An exposed-looking pair, a bulky tryptophan beside an aspartate, marks this site on a DUF7716 domain-containing protein from Roseobacteraceae. The pair lies on a strand, with helices and acidic loops completing the surface offered to an antibody Fv. All structures here are models, and every effect on binding is an estimate that no experiment has checked.

Target sequence: MRISDPTVISFTEMTLADLMASVETYDGDFLLAFTVNDDGTISDDVLVLETDTYSEVDDEYLEFKGRNYTWDVDLYTLQSIKNFAKHYEHSPSRETLVKDAKYYLEFDAFRPRPE

Starting Fv: VH: QVQLVQSGAEVKKPGSSVKVSCKASGGSFFFSAFSWVRQAPGQGLEWMGWINPLIDRRNYAQKFQGRVIITADESSNTAYMELNSLKSEDTAVYYCAKSADPSAGFVRNGSLWELAIWGQGTMVTVSS VL: DIVLTQTPLSLPVSLGDQASISCRSSQSLPKRRRYRSRHWYLQKPGQSPKLLIYKLSYLASGVPDRFSGSGSGTDFTLKISRVEAEDLGVYFCSQVRYGYATTFGAGTKLELK

A model of the two together, with the target as the first chain:
């Protein structure tokens, strides 16, 4: 079943780079929804979901502009990713934060830093 | 080699407070999330709340909101749980538990969600 | 509010039996979140709980391969291919909801007949 009705789930479209740049400003039950490009890479275009209301079916996704988004990681996890990066680099670039977030989405782990 | 060592058993009167400590040794304290879970005699596990020192955030189960305070002291690698206005039904073993270390090459995982390591538990008895 | 319904609550076995414990979540989640949020713990008599299976199907360090985890939809299952004496105790399923709140099932006591 598809979830594309805003009365069920409120969401905002943005880039992952913009989200990571401002992720610390989010409170409450917000989730990242992401989609995968045709080449198998995680898209830079994401949705931020403002509710925890759910469908009852296994194949839940949110259809938006012809793409299927899976909603997975909460924004506290993204804040943790950003603060982990800032522990090693005073002012991580937008590109670095996107790389960190995509790594976590793929490996379920913080991206390693050289020691 | 990561261990959580909790403070000793306590006997308390109704209406008082208890503060249980949980000292982490080995692994990363700052990059870990800590939960407090209790178990009344003969009962199941009940999650009380959580703290993530990395982002200075905490969240409490609704049942305990207003009575529980969870804190962390990075300088001593110690998490704390304080439960106020104790009642006899608060008699339980109180556990701290933490997520796996995200940067440790020996542990498969960096998720902040599972309770990978548990303390030995602290018995708190509330009796009149 | 998430409820985890764990079945059975008591599972009497003989050593060498297969065992299966089920958990049903009241919350439907995207497939990827289901993998990351669902865990199993074992509490042996007189001991703290220990992580047994995490992220649906990964075995924690030191857990023998006679244990397996799987799941689909709102249901997830722990199986033991051949029960040994050290497997006796209470098994708890869990699910982590948004904001890291953890819900536990009521527990299944695996015990000898």
């Amino acid at each position: 079943m598809r979830i594309s009705d805003p009365t069920v789930i409120s969401f905002t479209e943005m880039t992952l780079a913009d989200l990571m740049a401002s992720v610390e400003t989010y409170d409450g039950d917000f989730l990242l929804a992401f989609t995968v490009n045709d080449d198998g890479t995680i898209s830079d275009d994401v949705l931020v979901l403002e509710t925890d209301t759910y469908s009852e079916v296994d194949d839940e996704y949110l259809e938006f502009k012809g793409r299927n988004y899976t909603w997975d990681v909460d924004l506290y996890t993204l804040q943790s990713i950003k603060n982990f990066a800032k522990h090693y680099e005073h002012s991580p670039s937008r590109e670095t934060l996107v790389k960190d977030a995509k790594y976590y989405l793929e490996f379920d782990a913080f991206r390693p830093r050289p020691e | 080699q990561v261990q959580l060592v909790q403070s000793g058993a306590e006997v308390k009167k109704p209406g008082s407070s208890v503060k249980v400590s949980c000292k982490a040794s080995g692994g990363s304290f700052f990059f870990s999330a800590f939960s407090w879970v209790r178990q009344a005699p003969g009962q199941g596990l009940e999650w009380m709340g959580w703290i993530n020192p990395l982002i200075d955030r905490r969240n409490y189960a609704q049942k305990f909101q207003g009575r529980v305070i969870i804190t962390a002291d990075e300088s001593s690698n110690t998490a704390y749980m304080e439960l106020n206005s104790l009642k006899s039904e608060d008699t339980a073993v109180y556990y701290c538990a933490k997520s796996a270390d995200p940067s440790a090459g020996f542990v498969r995982n960096g998720s902040l969600w599972e309770l990978a390591i548990w303390g030995q538990g602290t018995m708190v008895t509330v009796s009149s | 509010d998430i409820v985890l319904t764990q079945t059975p609550l008591s599972l009497p076995v003989s050593l060498g039996d297969q065992a299966s414990i089920s958990c049903r979540s009241s919350q439907s989640l995207p497939k990827r979140r289901r993998y990351r949020s669902r865990h199993w713990y074992l509490q042996k008599p007189g001991q703290s709980p220990k992580l047994l299976i995490y992220k649906l199907s990964y075995l924690a360090s030191g857990v023998p391969d006679r244990f397996s985890g799987s799941g689909s939809g709102t249901d997830f299952t722990l199986k033991i291919s051949r029960v040994e004496a050290e497997d006796l105790g209470v098994y708890f399923c869990s699910q982590v909801r948004y904001g890291y709140a953890t819900t536990f099932g009521a527990g299944t006591k695996l015990e000898l007949k």

Numbering runs sequentially along each chain. Binder residues are marked VH or VL, and unmarked residues are the target's. Each design is built on and compared with the incumbent, the best design so far. Substitutions come in pairs, so neither can be judged alone.

## VH 111 and VL 55

What do VH S111W and VL K55Y do to the starting design?

They are predicted to destabilize the complex. VL Lys55 in CDR-L2 forms a salt bridge with Asp108, whereas the uncharged tyrosine finds no lasting partner. In CDR-H3, tryptophan loses even the serine's faint contact with Tyr104 and Asp108. Both are dropped.

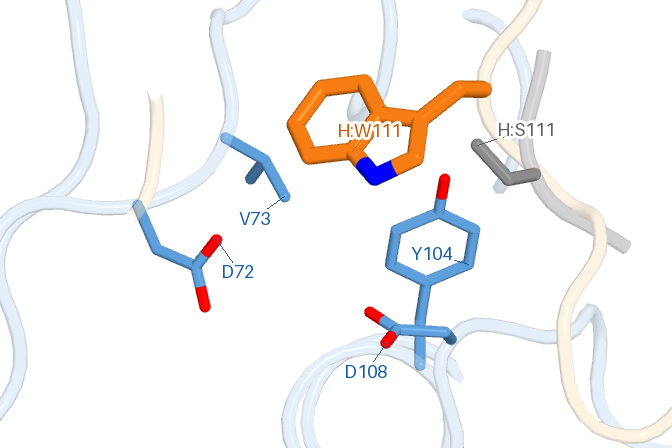
VH S111W near Tyr104 and Asp108, with the old side chain gray, the new one orange and target residues blue. Each close-up shows one of several predicted models, with close polar atoms joined by dashes; the text goes by what most predictions agree on, which may be fewer bonds.

## VH 57 and VL 32

How does the Fv fare with VH R57Y and VL R32K?

It underperforms in silico. The CDR-H2 tyrosine still meets Tyr76 but lacks arginine's hydrogen bond to Gln79. In CDR-L1, lysine stays beside Asp72 yet loses the salt bridge, the Phe34 contact and a hydrogen bond to the Leu105 backbone. Charge alone may not replace arginine's broad, branched tip.

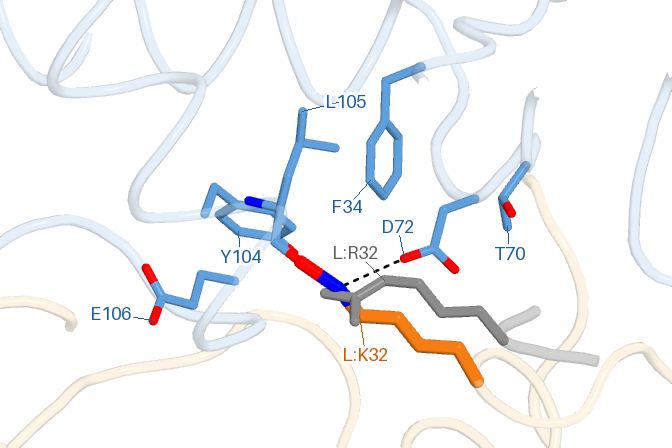
VL R32K among Phe34, Asp72 and Leu105.

## VH 57 and VH 113

What follows from VH R57K with VH W113Y?

Predicted binding is improved, and this design becomes the incumbent. The lysine keeps Tyr76 but gives up the Gln79 bond. The CDR-H3 tyrosine only grazes Thr77, where tryptophan also brushed Asp72 and Asp74. These contacts do not explain the gain.

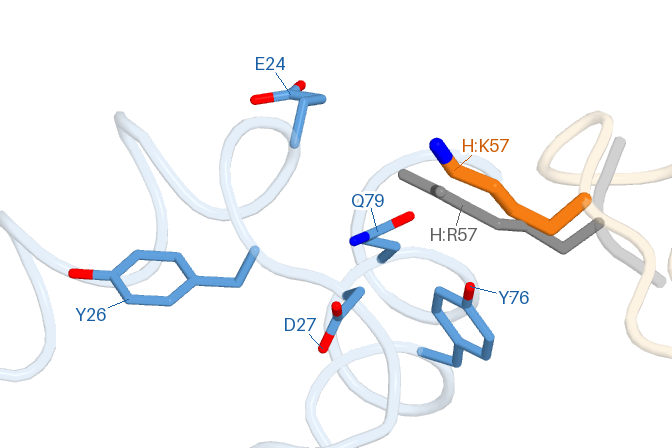
VH R57K near Asp27, Tyr76 and Gln79.

## VH 109 and VL 30

How does the complex respond to VH N109I and VL P30L?

The modelled interface deteriorates sharply, and the pose shifts. In CDR-H3, isoleucine trades a backbone hydrogen bond with Asp108 for contact with Tyr76 and Phe110. VL Pro30 rests against Tyr54 and Trp71, and leucine holds neither. Proline's rigid ring may both shape CDR-L1 and suit these aromatic faces.

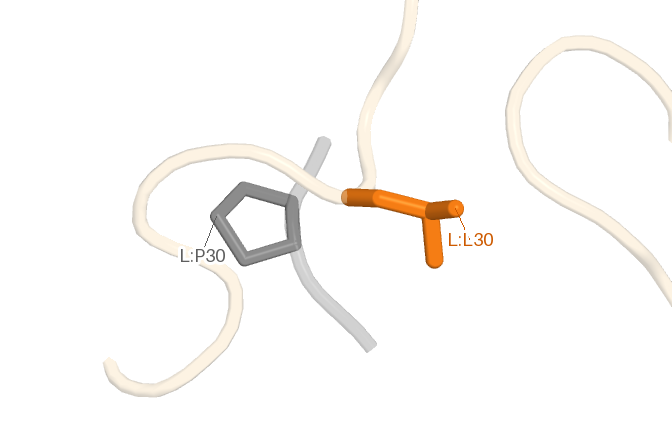
VL P30L, with the old binder overlaid on the new pose and no target residue near enough to draw.

## VH 31 and VL 29

What happens with VH F31R and VL L29I?

The Fv is much less likely to bind, by the model. VH Phe31 in CDR-H1 lies against Phe84 and His87 on a helix. Arginine keeps Phe84 and hydrogen-bonds to Tyr88, but leaves His87 to VH Phe30. The VL isoleucine loses leucine's contact with Tyr54, so both substitutions disturb packing against rings.

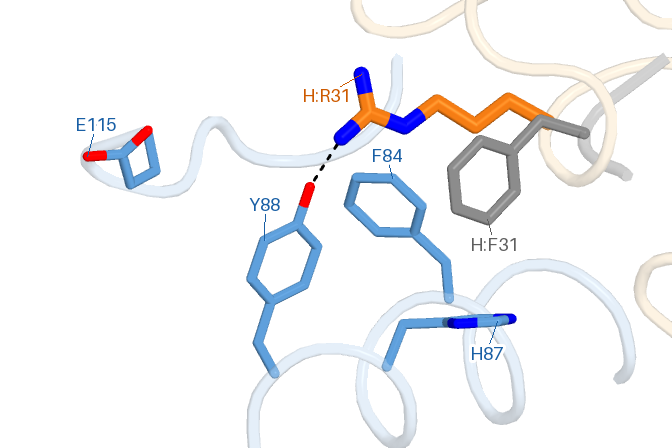
VH F31R beside Phe84, His87 and Tyr88.

## VH 31 and VL 100

And if the substitutions are VH F31D and VL Y100F?

Predicted binding is reduced. Aspartate retains Phe84 but not His87, and its charge probably suits this aromatic patch poorly. In CDR-L3, phenylalanine keeps Tyr76 but, lacking the hydroxyl, loses the hydrogen bond to Asp29, along with the Gly28 contact.

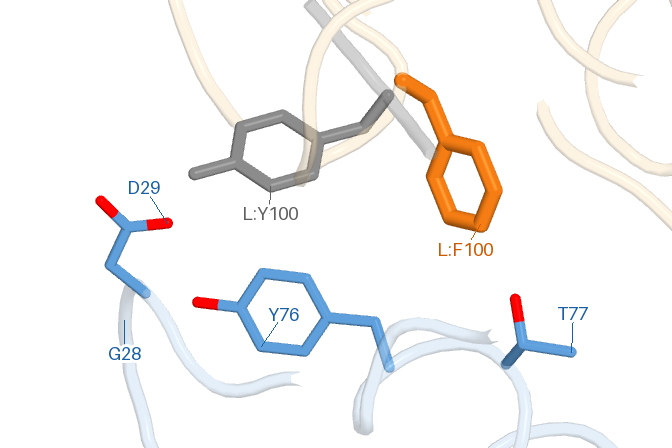
VL Y100F with Gly28, Asp29 and Tyr76.

## VH 110 and VH 113

What comes of pairing VH G110A with VH Y113W?

The design falls behind the incumbent in silico. The backbone of VH Gly110 hydrogen-bonds to Tyr104, while alanine merely skims Asp108 and Ala109, perhaps because the loop needs glycine's flexibility. The restored tryptophan again makes only glancing contacts.

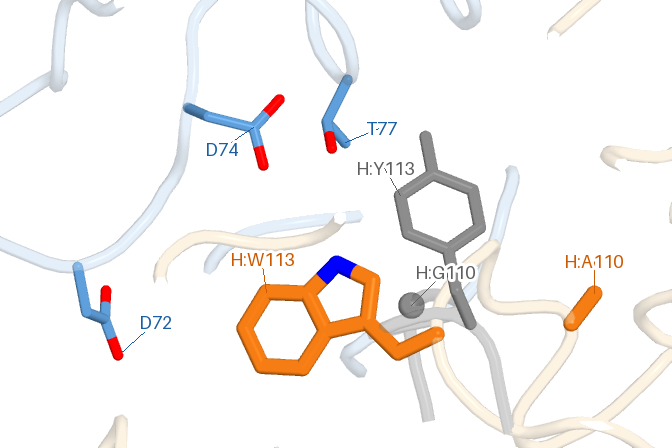
VH G110A and Y113W with Asp72, Asp74 and Thr77, the old binder overlaid on the new pose.

## VH 57 and VL 99

Where do VH K57I and VL G99N leave the complex?

They are predicted to destabilize it considerably. Isoleucine meets Tyr76 as lysine does, and the CDR-L3 asparagine brushes Asp29 where glycine brushed Asp74. Such small contact changes leave the large loss unexplained, though removing a positive charge near an acidic loop could contribute.

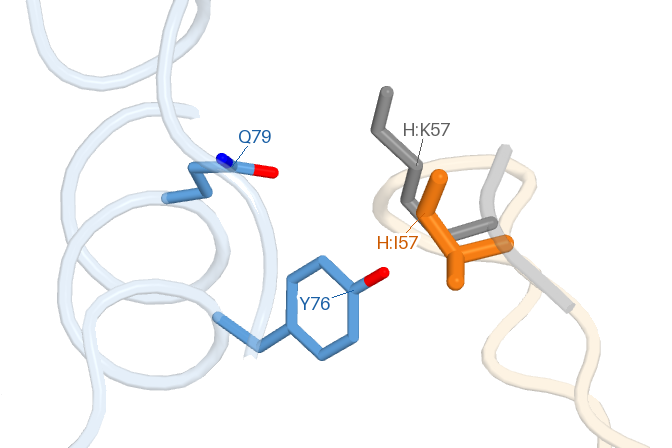
VH K57I next to Tyr76 and Gln79.

## VH 31 and VH 108

What is the effect of VH F31Y plus VH R108N?

The modelled interface deteriorates. Tyrosine preserves the Phe84 and His87 contacts and adds a hydrogen bond to His87, while VH position 108 stays peripheral with either side chain. The contacts offer no clear cause, and an extra hydrogen bond evidently guarantees no gain.

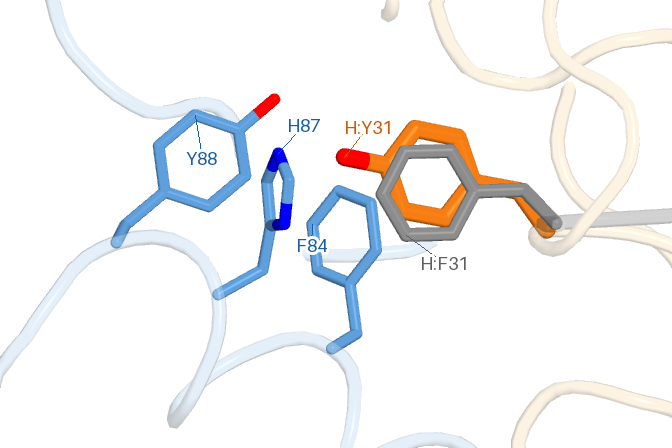
VH F31Y against Phe84, His87 and Tyr88.

## VH 52 and VH 113

How do VH N52D and VH Y113G compare with the incumbent?

Predicted binding is greatly reduced. VH Asn52 in CDR-H2 hydrogen-bonds to Ser80, but aspartate, whose side chain can only accept such bonds, hardly reaches it. Glycine removes the light contact with Thr77 and may loosen CDR-H3. VH Lys57 also leaves Tyr76.

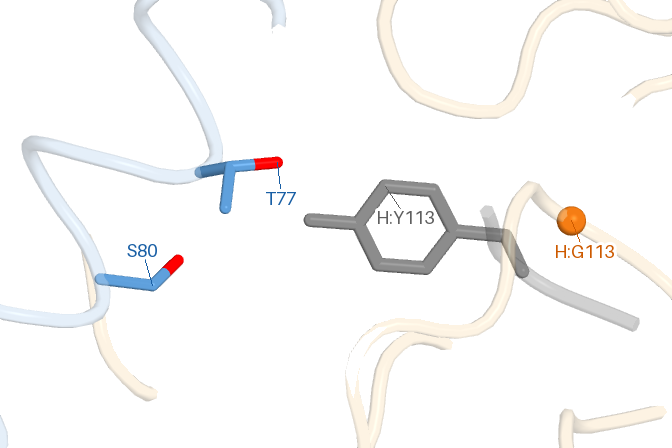
VH Y113G near Thr77 and Ser80.

## VH 110 and VL 33

What does the model make of VH G110N and VL R33Y?

It rates the Fv less likely to bind. The asparagine both touches Tyr104 and hydrogen-bonds to it. VL Arg33, however, lies along Asp72 and bonds to its backbone, whereas tyrosine only skirts Asp72 and Asp74. A cation plausibly suits this acidic stretch better.

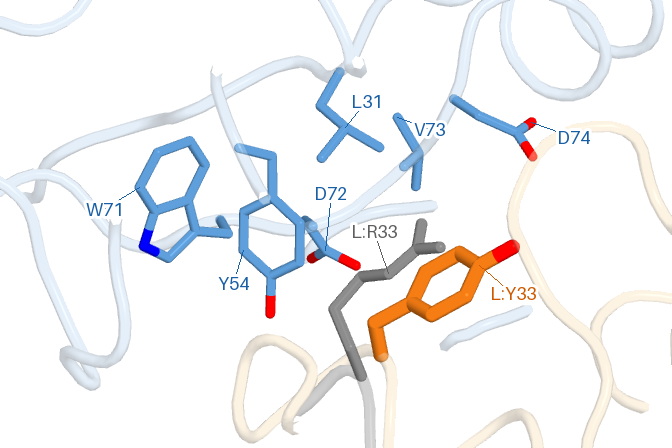
VL R33Y by Trp71, Asp72 and Asp74.

## VH 55 and VH 109

What results from VH I55R together with VH N109Q?

The design underperforms badly in silico, and the model cannot place it reliably. In the incumbent, VH Ile55 in CDR-H2 nestles against Tyr76, Gln79, Ser80 and Asn83, and VH Asn109 makes a backbone bond with Asp108. A long, charged arginine may fit that helical surface poorly, but its contacts are unknown.

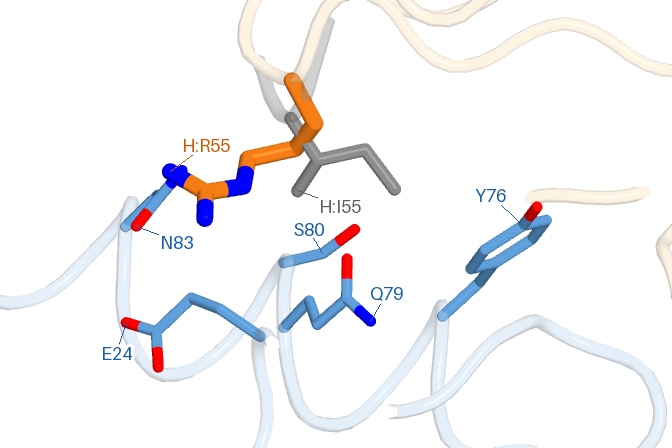
VH I55R with Tyr76, Gln79, Ser80 and Asn83, the variant overlaid on the incumbent's pose.

## VH 55 and VL 32

How does the interface take VH I55T and VL R32W?

It deteriorates markedly in the model, and the Fv shifts. The smaller, polar threonine only grazes Glu24 and Gln79, and neighboring CDR-H2 residues lose their hydrogen bonds to Ser80 and Asn83. Tryptophan settles against Leu31 and Trp71, abandoning arginine's bonds to Asp72 and Leu105.

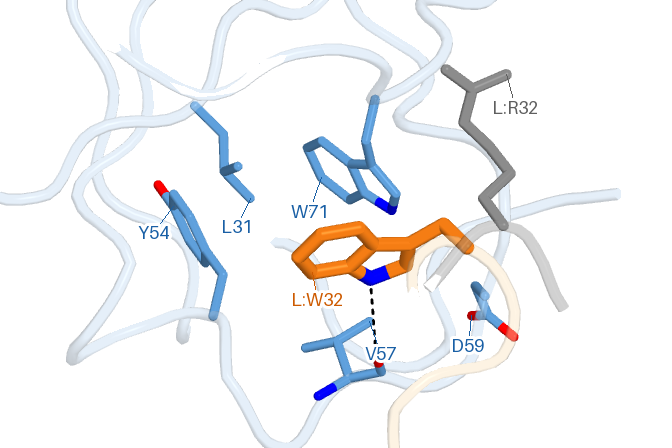
VL R32W near Leu31, Tyr54 and Trp71, with the old binder overlaid on the new pose.

## VH 55 and VH 102

What changes with VH I55N and VH P102I?

The complex is predicted to be far less stable, again with a shifted pose. Asparagine replaces isoleucine's broad packing with a hydrogen bond to Gln79. In CDR-H3, isoleucine meets Phe84 where proline met Phe110. Arginine, threonine and asparagine at VH 55 all accompany large losses, suggesting that this helix prefers a nonpolar partner.

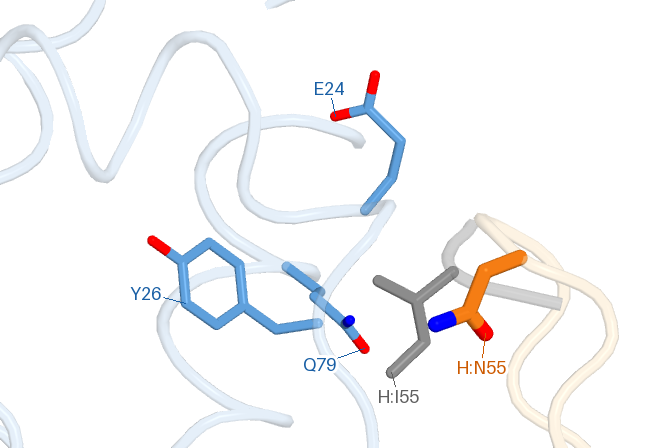
VH I55N near Glu24, Tyr26 and Gln79, with the old binder overlaid on the new pose.

## VH 52 and VL 36

What about the histidines introduced by VH N52H and VL R36H?

Predicted binding is reduced. The VH histidine preserves the hydrogen bond to Ser80. The CDR-L1 histidine still touches Asp108 but, being shorter and mostly neutral, loses arginine's salt bridges to Asp72 and Asp108, which is the likelier cost.

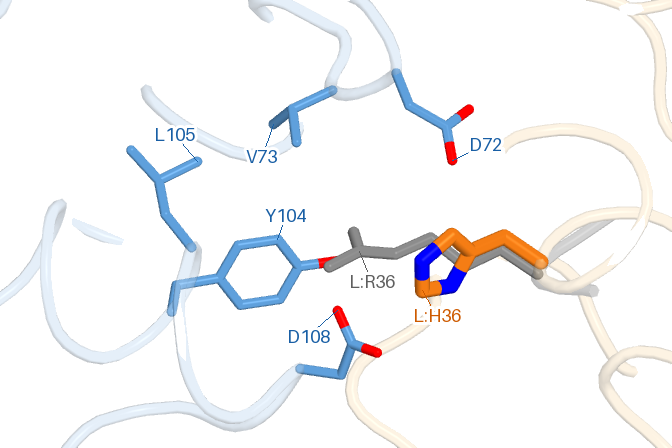
VL R36H with Asp72, Tyr104 and Asp108.

## VH 107 and VL 31

What do VH V107Y and VL K31P bring?

The design outperforms the incumbent in silico and replaces it. The CDR-H3 tyrosine has no persistent contact, where valine brushed Asp108 and Ala109. Proline rests against Glu60, which lysine hardly reached, and may stiffen CDR-L1. Elsewhere, VH Lys57 gains a salt bridge to Asp27, VH Leu112 meets Thr77 and VL Arg36 meets Val73, so the benefit may be partly indirect.

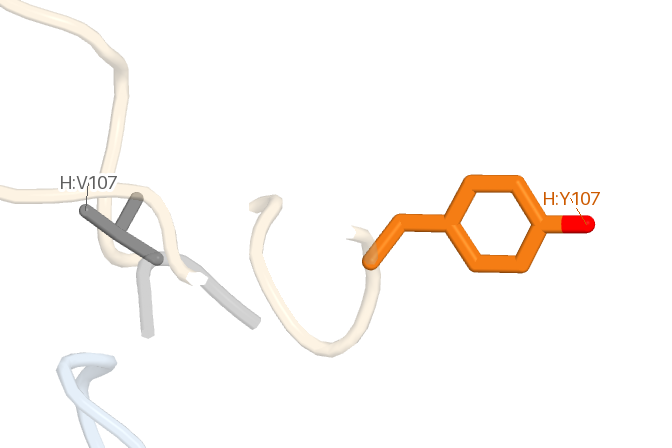
VH V107Y, with the old binder overlaid on the new pose and no target residue within drawing range.

## What the target asks of a binder

This last design is the best overall, carrying VH R57K, V107Y and W113Y with VL K31P. Its predicted binding is much improved over the start, and its interface is modelled with confidence.

Final Fv: VH: QVQLVQSGAEVKKPGSSVKVSCKASGGSFFFSAFSWVRQAPGQGLEWMGWINPLIDKRNYAQKFQGRVIITADESSNTAYMELNSLKSEDTAVYYCAKSADPSAGFYRNGSLYELAIWGQGTMVTVSS VL: DIVLTQTPLSLPVSLGDQASISCRSSQSLPPRRRYRSRHWYLQKPGQSPKLLIYKLSYLASGVPDRFSGSGSGTDFTLKISRVEAEDLGVYFCSQVRYGYATTFGAGTKLELK

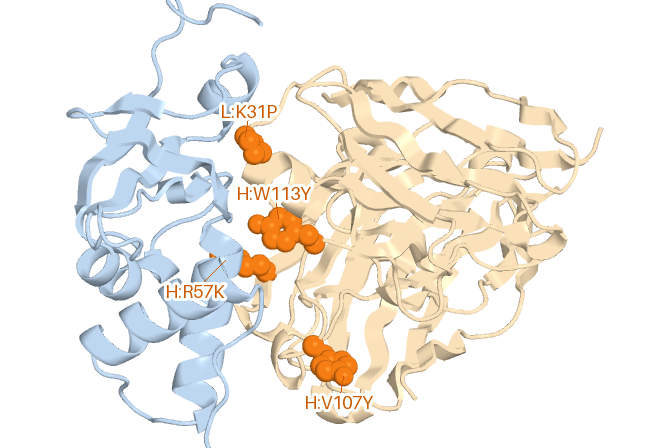
The final complex, with the target pale blue, the binder pale orange and side chains that differ from the start as orange spheres.

The predictions favor positive charge facing the target's aspartates: VL Arg32, Arg33 and Arg36 around Asp72, VL Arg36 and Lys55 at Asp108, and VH Lys57 at Asp27. They favor nonpolar packing from VH Leu54 and Ile55 along the helix bearing Ser80 and Asn83, VH Phe31 against Phe84 and His87, VH Pro102 against Phe110, and VL Pro30 against Tyr54 and Trp71, with VL Pro31 beside Glu60. Hydrogen bonds complete the final model, from VH Asn52 to Ser80, VH Tyr113 to Asp74 and Thr77, and VL Tyr100 to Asp29.

Although no substitution is tested alone, the predictions argue against neutralizing those cations, putting polar side chains at VH 55 or charges at VH 31, and replacing VL Pro30, VH Pro102 or VH Gly110.